The site on this target, a gamma-glutamylcyclotransferase AIG2-like domain-containing protein from Thioalkalivibrio, posed a problem of mixed chemistry. Helices bearing nonpolar side chains lay beside loops rich in acidic ones, so a binder had to cover greasy surface without stranding charges away from water. The binder was a nanobody. None of these designs was made or assayed, and every structure and outcome is a computed prediction.

Target sequence: MAEYLFVYGTLLGEAPDPTVNRVVRQFCEDAGAATVAGRLYRLGWYPGLVPGRGDGSGRISGRLLRVRAPKQCWPVLDAYEGCDPEAPGRSEFVRRKLKVSPASGNADIDAWTYVYTGPLSRGEPIDRWPT

Starting nanobody: QVQLVESGGGLVQAGGSLRLSCVVSGSTLNSNTLGWYRQAPGKQRELVAAIYGGDYTVYVDSVKGRFTISKDNAKKTVYLQMNSLKPEDTADYFCNLYRGKGGFLNVWGQGTQVTVSS

The two are predicted to dock like this:
Amino acid sequence: MAEYLFVYGTLLGEAPDPTVNRVVRQFCEDAGAATVAGRLYRLGWYPGLVPGRGDGSGRISGRLLRVRAPKQCWPVLDAYEGCDPEAPGRSEFVRRKLKVSPASGNADIDAWTYVYTGPLSRGEPIDRWPT
Amino acid sequence: QVQLVESGGGLVQAGGSLRLSCVVSGSTLNSNTLGWYRQAPGKQRELVAAIYGGDYTVYVDSVKGRFTISKDNAKKTVYLQMNSLKPEDTADYFCNLYRGKGGFLNVWGQGTQVTVSS
Repeated sequence: MAEYLFVYGTLLGEAPDPTVNRVVRQFCEDAGAATVAGRLYRLGWYPGLVPGRGDGSGRISGRLLRVRAPKQCWPVLDAYEGCDPEAPGRSEFVRRKLKVSPASGNADIDAWTYVYTGPLSRGEPIDRWPT
Repeated sequence: QVQLVESGGGLVQAGGSLRLSCVVSGSTLNSNTLGWYRQAPGKQRELVAAIYGGDYTVYVDSVKGRFTISKDNAKKTVYLQMNSLKPEDTADYFCNLYRGKGGFLNVWGQGTQVTVSS
């Protein structure tokens, strides 16, 4: 019933279009700090995350959001992130469930995450966002 | 190739109504932000109304209660129903389809003129 979104970039109030920021505030609740295994890239004014495979990947800091109104929220966020659920090959980001570790020390949970699927040569590796 | 073609503009007396249509080819509607913008002579293009993703809509204050944006996914068409038109609504009206924060897809129509006479 409850769905979670792990956010690590501009969905934390940094979207240039204030309507996107308002949708996040209206339909999501901040559920605290968390980390996920992966690598982070700067793609210009926004970051992209590539999930880790347990091969020495770092931990990427972000926040868990509880999504209270999935039917209203996901289409707006998908459009903003360049995610077309019906055409992943035509998506800059895809929404995937990743194992996310809450900072509270509670057990890992599965949370939706917008993961970057474009060429890595487009971006610069970074340790955190914002840098 | 995504293309947008607007229609339905014209001359109308103040207080009248018009319905604009924007036919989209080369894409579905649901995964995109769909918008109507307008530009009066000598002014910058401004947002009038938008549908974000599924059915989350926004309007500029000057048209709230008078204009309605809608879509028909099966016909790949976005509409702007304009009621209680005022001379200040006179402008070229443009349809926009956009997806992705980096401008992954951002397409404009050629526009349709709306002229509201007093």

Numbering runs sequentially along each chain and follows no antibody scheme. In the starting model, the binder's CDR2 laid Y52 and Y56 against the target's helices, while S31 of CDR1 hydrogen-bonded to the target's D84. CDR3 reached the target's stretch from A79 to G82 through R99, G100 and K101, and rested F104 on the loop carrying R90 and E92. This design served as the initial running best, and every replacement was made in the binder.

With G53P and K101R, the predicted affinity for the target fell steeply. G53 in CDR2 had only grazed the target's P75, V76 and A79. K101 had lain against the target's W45, Y46, Y80 and F93, formed a salt bridge with E81 and hydrogen-bonded to Y80 backbone to backbone. The mutant could not be placed reliably and was dropped. Proline may have strained CDR2, or arginine's broad tip may have fitted poorly among the aromatic rings, but the two effects could not be separated.

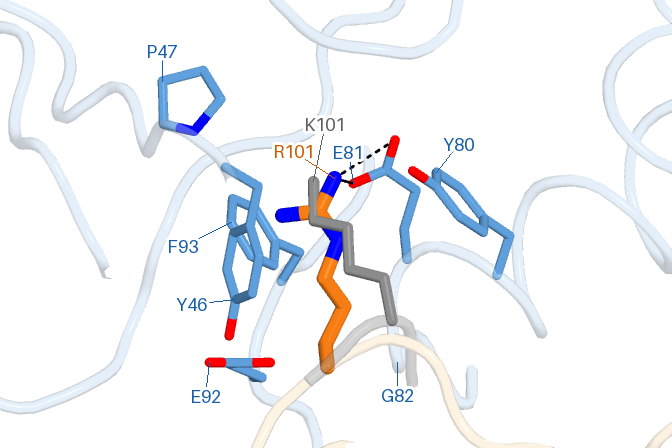
K101R is shown near the target's Y46, Y80, E81 and F93, with the old side chain gray, the new one orange and target residues blue. Here and below, any dashes link polar atoms that lie close in one sampled model; a bond that most other predictions lack is treated as absent in the text.

Carrying Y98Q and F104W, the binder was predicted to attach with about equal firmness. Position 98 in CDR3 made no lasting contact as either residue. F104 had rested on the target's R90 and E92, whereas tryptophan lay against S91 and E92 and hydrogen-bonded to the R90 backbone. Elsewhere, the binder's Y56 lost its hydrogen bond to the target's Q26. The loop evidently had room for a larger ring, but there was no net gain, and the starting design stayed.

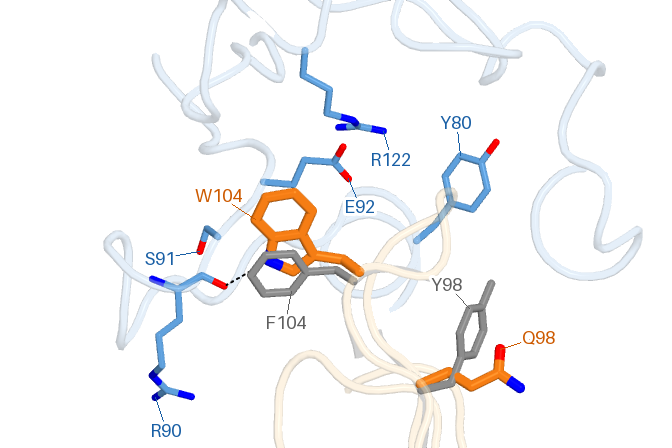
F104W and Y98Q are shown with the target's Y80, R90, S91 and E92.

Had G53N and V58I been adopted, the target would have been held far more weakly, by the model's estimate. Both CDR2 residues had been marginal contacts, G53 near the target's P75, V76 and A79, and V58 near T19. No dependable pose emerged. This second setback involving position 53 suggested that the helix left little room for a side chain there, although G53 was never replaced alone.

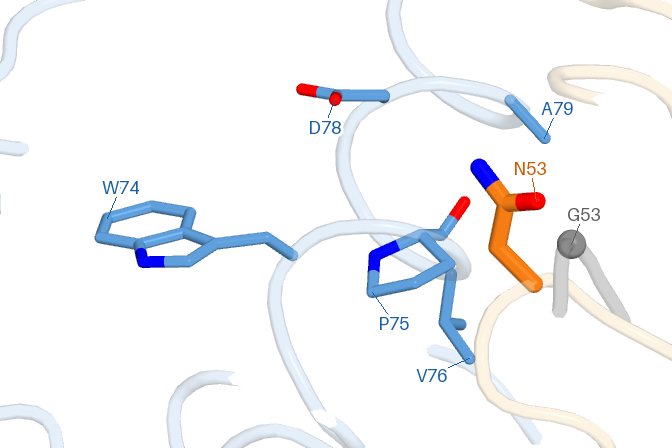
G53N is shown by the target's P75, V76 and A79, with the mutant laid onto the earlier pose.

For S31A and T33V, the model expected binding to rise. Each replacement removed a hydroxyl from CDR1. A31 still touched the target's D84 but gave up the serine's hydrogen bond, and V33 only brushed A79, as threonine had. Elsewhere, the binder's V58 settled against the target's T19, and R99 bonded to the R90 backbone. Y52 lost its packing on the target's D17, and Y56 its hydrogen bond to Q26. These mixed changes did not clearly explain the gain, though a lower cost of shedding water may have contributed. The pair became the running best.

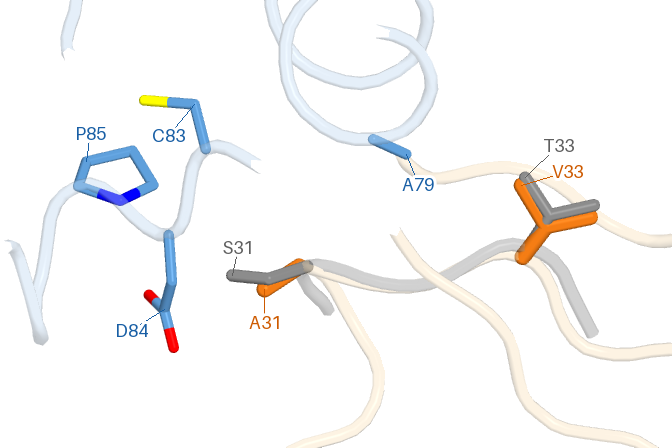
S31A and T33V are shown with the target's A79, C83, D84 and P85.

The Y56W mutant was predicted to bind the target more avidly than the running best. Tyrosine at this CDR2 position had covered the target's T19, V23 and V76. Tryptophan kept T19 and V23, left V76 and spread onto Q26 and F27. Its broader ring probably buried more of this largely nonpolar helical face. Since nothing else was changed, the gain belonged to W56, which was carried forward.

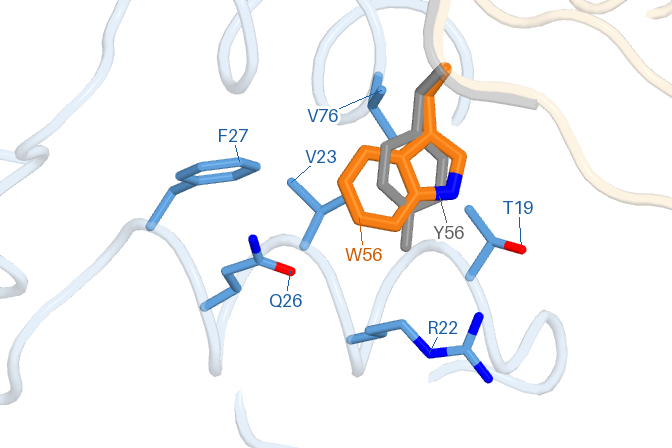
Y56W is shown against the target's T19, V23, Q26, F27 and V76.

Following A31R, V33M and G54A, the binder bound far more weakly in the prediction. A31 had touched the target's D84, V33 had skimmed A79, and G54 had skimmed K71 and P75. Arginine might have seemed a natural partner for the acidic loop, yet the mutant found no credible pose and was discarded. All three side chains had grown, so crowding was plausible, but its source was unclear.

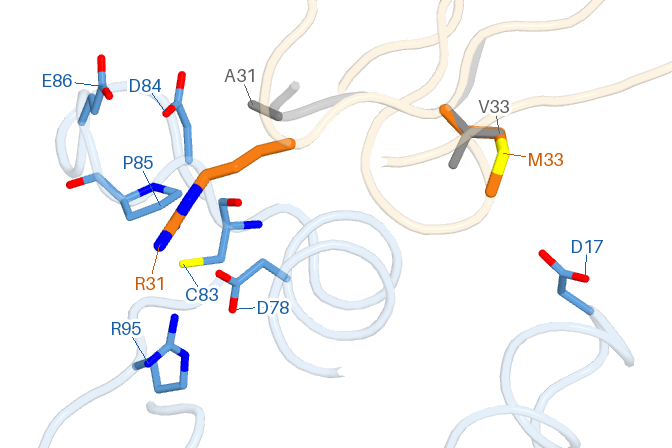
V33M and A31R are shown near the target's D17, D78, D84 and E86, with the mutant laid onto the earlier pose.

With N32A, G54T and Y98S, the computed affinity rose. Where G54 had hardly met the target, threonine formed a hydrogen bond to the backbone of K71. A32 in CDR1 stayed peripheral, near the target's P75 and A79. S98 made no lasting contact, forfeiting a hydrogen bond that Y98 had by then formed with the target's D17. The binder also lost the packing of A31 on D84 and the bond from R99 to the R90 backbone. The new bond from T54 was the most visible explanation, though it was not isolated, and its fit made size at position 54 an unlikely cause of the previous setback. All three replacements entered the running best.

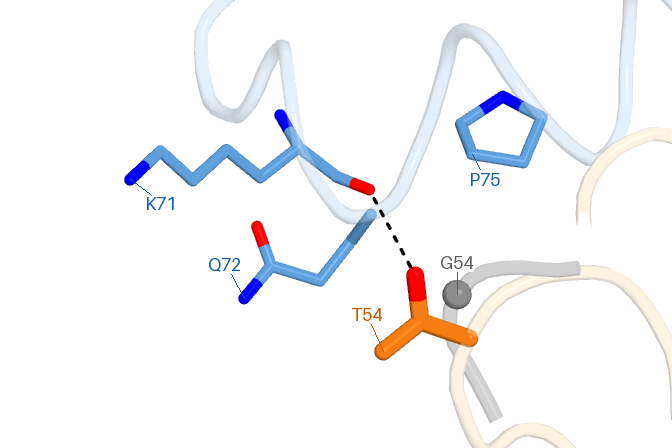
G54T is shown beside the target's K71, Q72 and P75.

Carrying G100V, the binder was expected to attach much less firmly. G100 in CDR3 had hydrogen-bonded to the target's A79, backbone to backbone, next to the similar bond between K101 and the target's Y80. Valine alone was enough to leave the model without a trustworthy pose. Such close main-chain pairing probably depended on glycine's small size or its freedom of backbone angles, and glycine was kept.

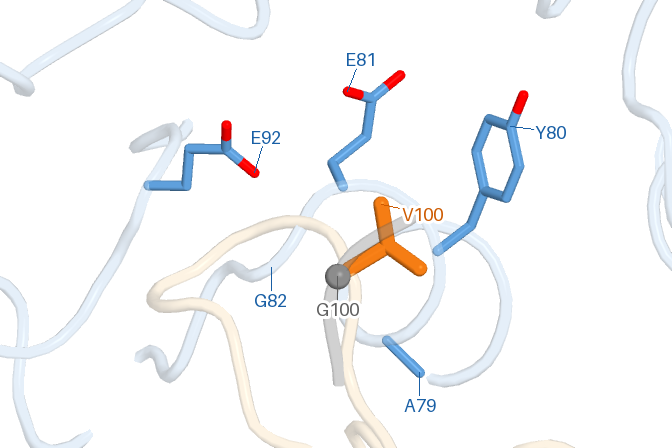
G100V is shown near the target's A79, Y80, E81 and G82, with the mutant laid onto the earlier pose.

Had G26T and G100P been adopted, the predicted hold on the target would have been far weaker. The binder's G26 in CDR1 had grazed the target's R90, and threonine made no regular contact. P100 lay against the target's W45 and Y80 but lost the backbone bond to A79, and the whole pose shifted. In CDR1, N30 gained a hydrogen bond to the target's D84, and A31 met G82. However, T54 lost its bond to K71, and W56 slipped off R22 and Q26. Taken with the valine result, this pointed to position 100 as the likelier cause, and neither replacement was retained.

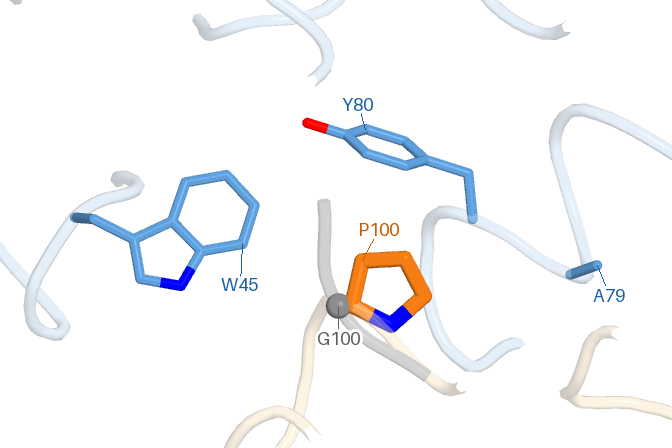
G100P is shown with the target's W45, A79 and Y80, with the old binder laid onto the new pose.

For Y52S, W56M and F104Y, the model expected binding to fall sharply. Y52 had hydrogen-bonded to the target's D17 and lain against D17, T19 and V76. W56 had covered T19, R22, V23, Q26 and F27, and F104 had rested on R90, S91 and E92. The mutant had no reliable pose and was set aside. Stripping both aromatic rings from CDR2 seemed a likelier cause than adding a hydroxyl at position 104, where tryptophan had already been tolerated.

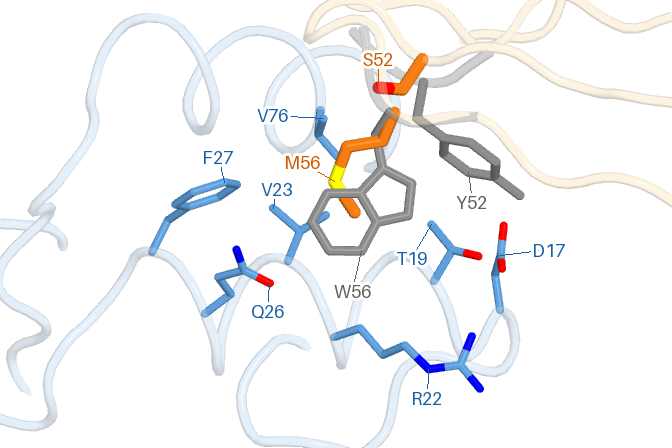
W56M and Y52S are shown near the target's D17, T19, V23, F27 and V76, with the mutant laid onto the earlier pose.

The N30M mutant was predicted to bind about as well as the running best. N30 had leaned on the target's P75, while methionine found no stable partner and the neighboring A31 picked up a contact with the target's D78. The P75 contact therefore appeared dispensable, and N30 stayed.

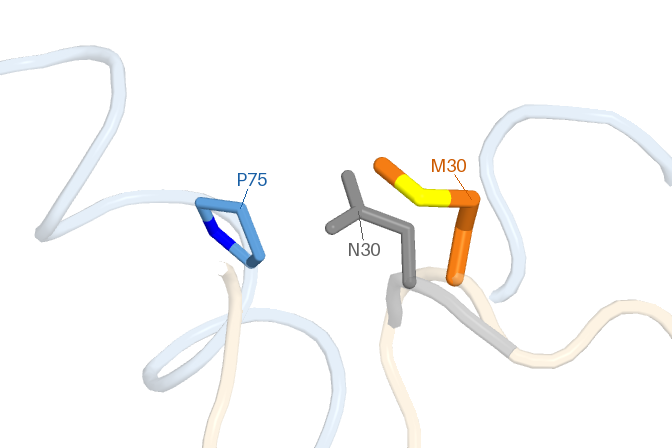
N30M is shown beside the target's P75.

Following F104I, the binder bound about as strongly as before in the model. Isoleucine kept the contact with the target's E92 but gave up R90 and S91, and A31 again reached the target's D78. An aromatic ring was apparently unnecessary here, perhaps because this polar loop offered little nonpolar surface to bury. F104 remained in the running best.

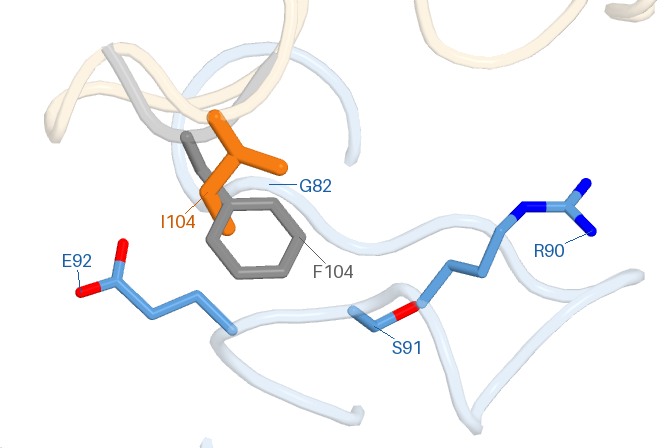
F104I is shown with the target's G82, R90, S91 and E92.

With A31S, the predicted affinity stayed roughly where it was. A31 had by now come to rest on the target's P85. Serine only brushed that residue and P75, D78, A79 and C83, without recovering its original hydrogen bond to D84. Either small residue served in this background, which cautioned against crediting the earlier CDR1 gain to alanine alone. A31 was kept.

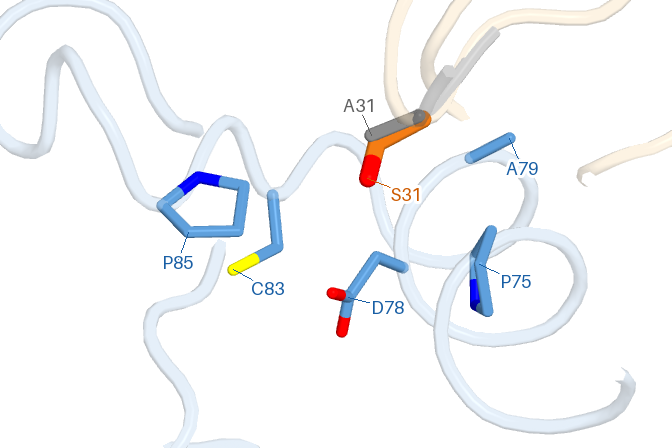
A31S is shown among the target's P75, D78, A79, C83 and P85.

Carrying T28I and A31V, the binder was predicted to attach far less firmly. T28 in CDR1 had hovered near the target's D84 and E86, and A31 had touched P85. No convincing pose was found, and the pair was dropped. Valine may have overfilled a space that accepted alanine and serine, a reading that also fitted the arginine mutant. Isoleucine in place of a polar residue beside the carboxylates could equally have been responsible.

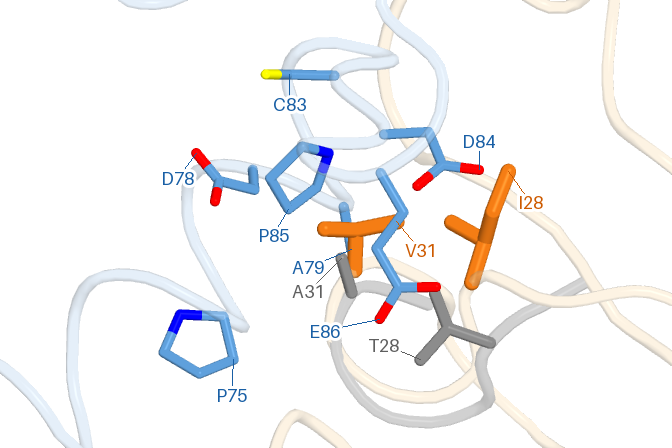
A31V and T28I are shown near the target's D78, D84, P85 and E86, with the mutant laid onto the earlier pose.

Had T54G, W56Y and F104L been adopted, the target would have been held more weakly, according to the prediction. G54 lost the bond to the target's K71 backbone and merely grazed P75. Y56 kept T19, V23 and F27 and hydrogen-bonded to Q26, but lacked tryptophan's packing on R22 and Q26. L104 moved from the target's R90, S91 and E92 to G82, and the binder's R99 lost contact with A79. The decline agreed with the earlier advantage of tryptophan, though all three replacements could have contributed, and none was kept.

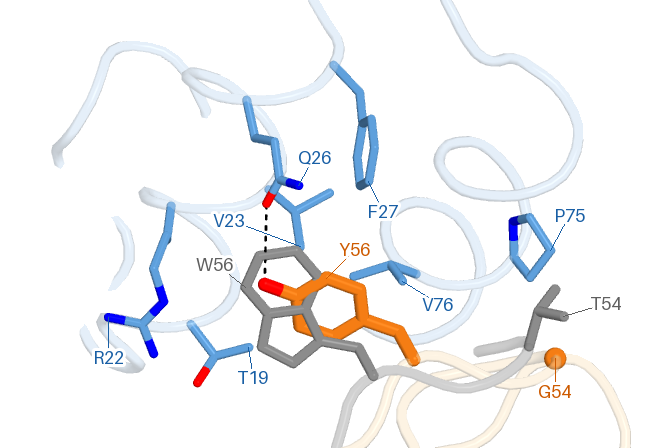
W56Y and T54G are shown with the target's T19, R22, V23, Q26, F27 and P75.

The best design overall carried S31A, N32A, T33V, G54T, Y56W and Y98S. It was predicted to bind far better than the starting nanobody, and its interface was modelled with confidence.

Final nanobody: QVQLVESGGGLVQAGGSLRLSCVVSGSTLNAAVLGWYRQAPGKQRELVAAIYGTDWTVYVDSVKGRFTISKDNAKKTVYLQMNSLKPEDTADYFCNLSRGKGGFLNVWGQGTQVTVSS

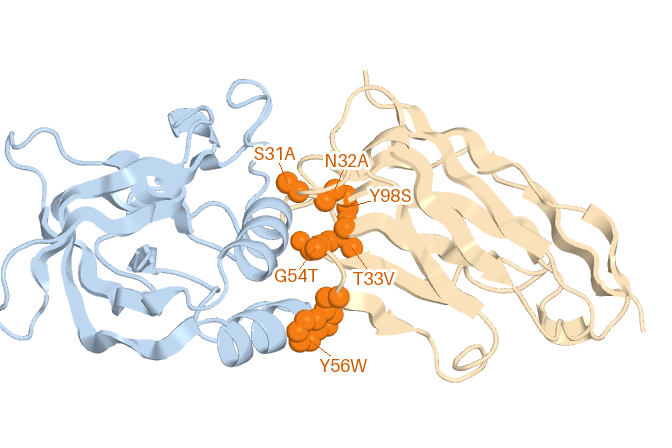
The whole final complex is shown with the target pale blue, the binder pale orange and the side chains that differ from the start as orange spheres.

The predictions favored a binder that brought broad aromatic side chains to the target's helices and a close-fitting backbone to its A79 and Y80. In CDR2, that meant W56 across the target's helix from T19 to F27, Y52 bridging D17, T19 and V76, and probably a small hydrogen-bonding residue such as T54 at the K71 backbone. In CDR3, it meant glycine at position 100, followed by K101 lying among the target's aromatic rings and pairing with E81. The binder's R99 supplied another salt bridge, to the target's D84, though it was never varied. Position 31 suited alanine or serine, while positions 30 and 104 tolerated change without reward. The clearest thing to avoid was replacing G100. On weaker evidence from combined replacements, the predictions also disfavored replacing G53 or K101, enlarging position 31 and removing the aromatic pair from CDR2.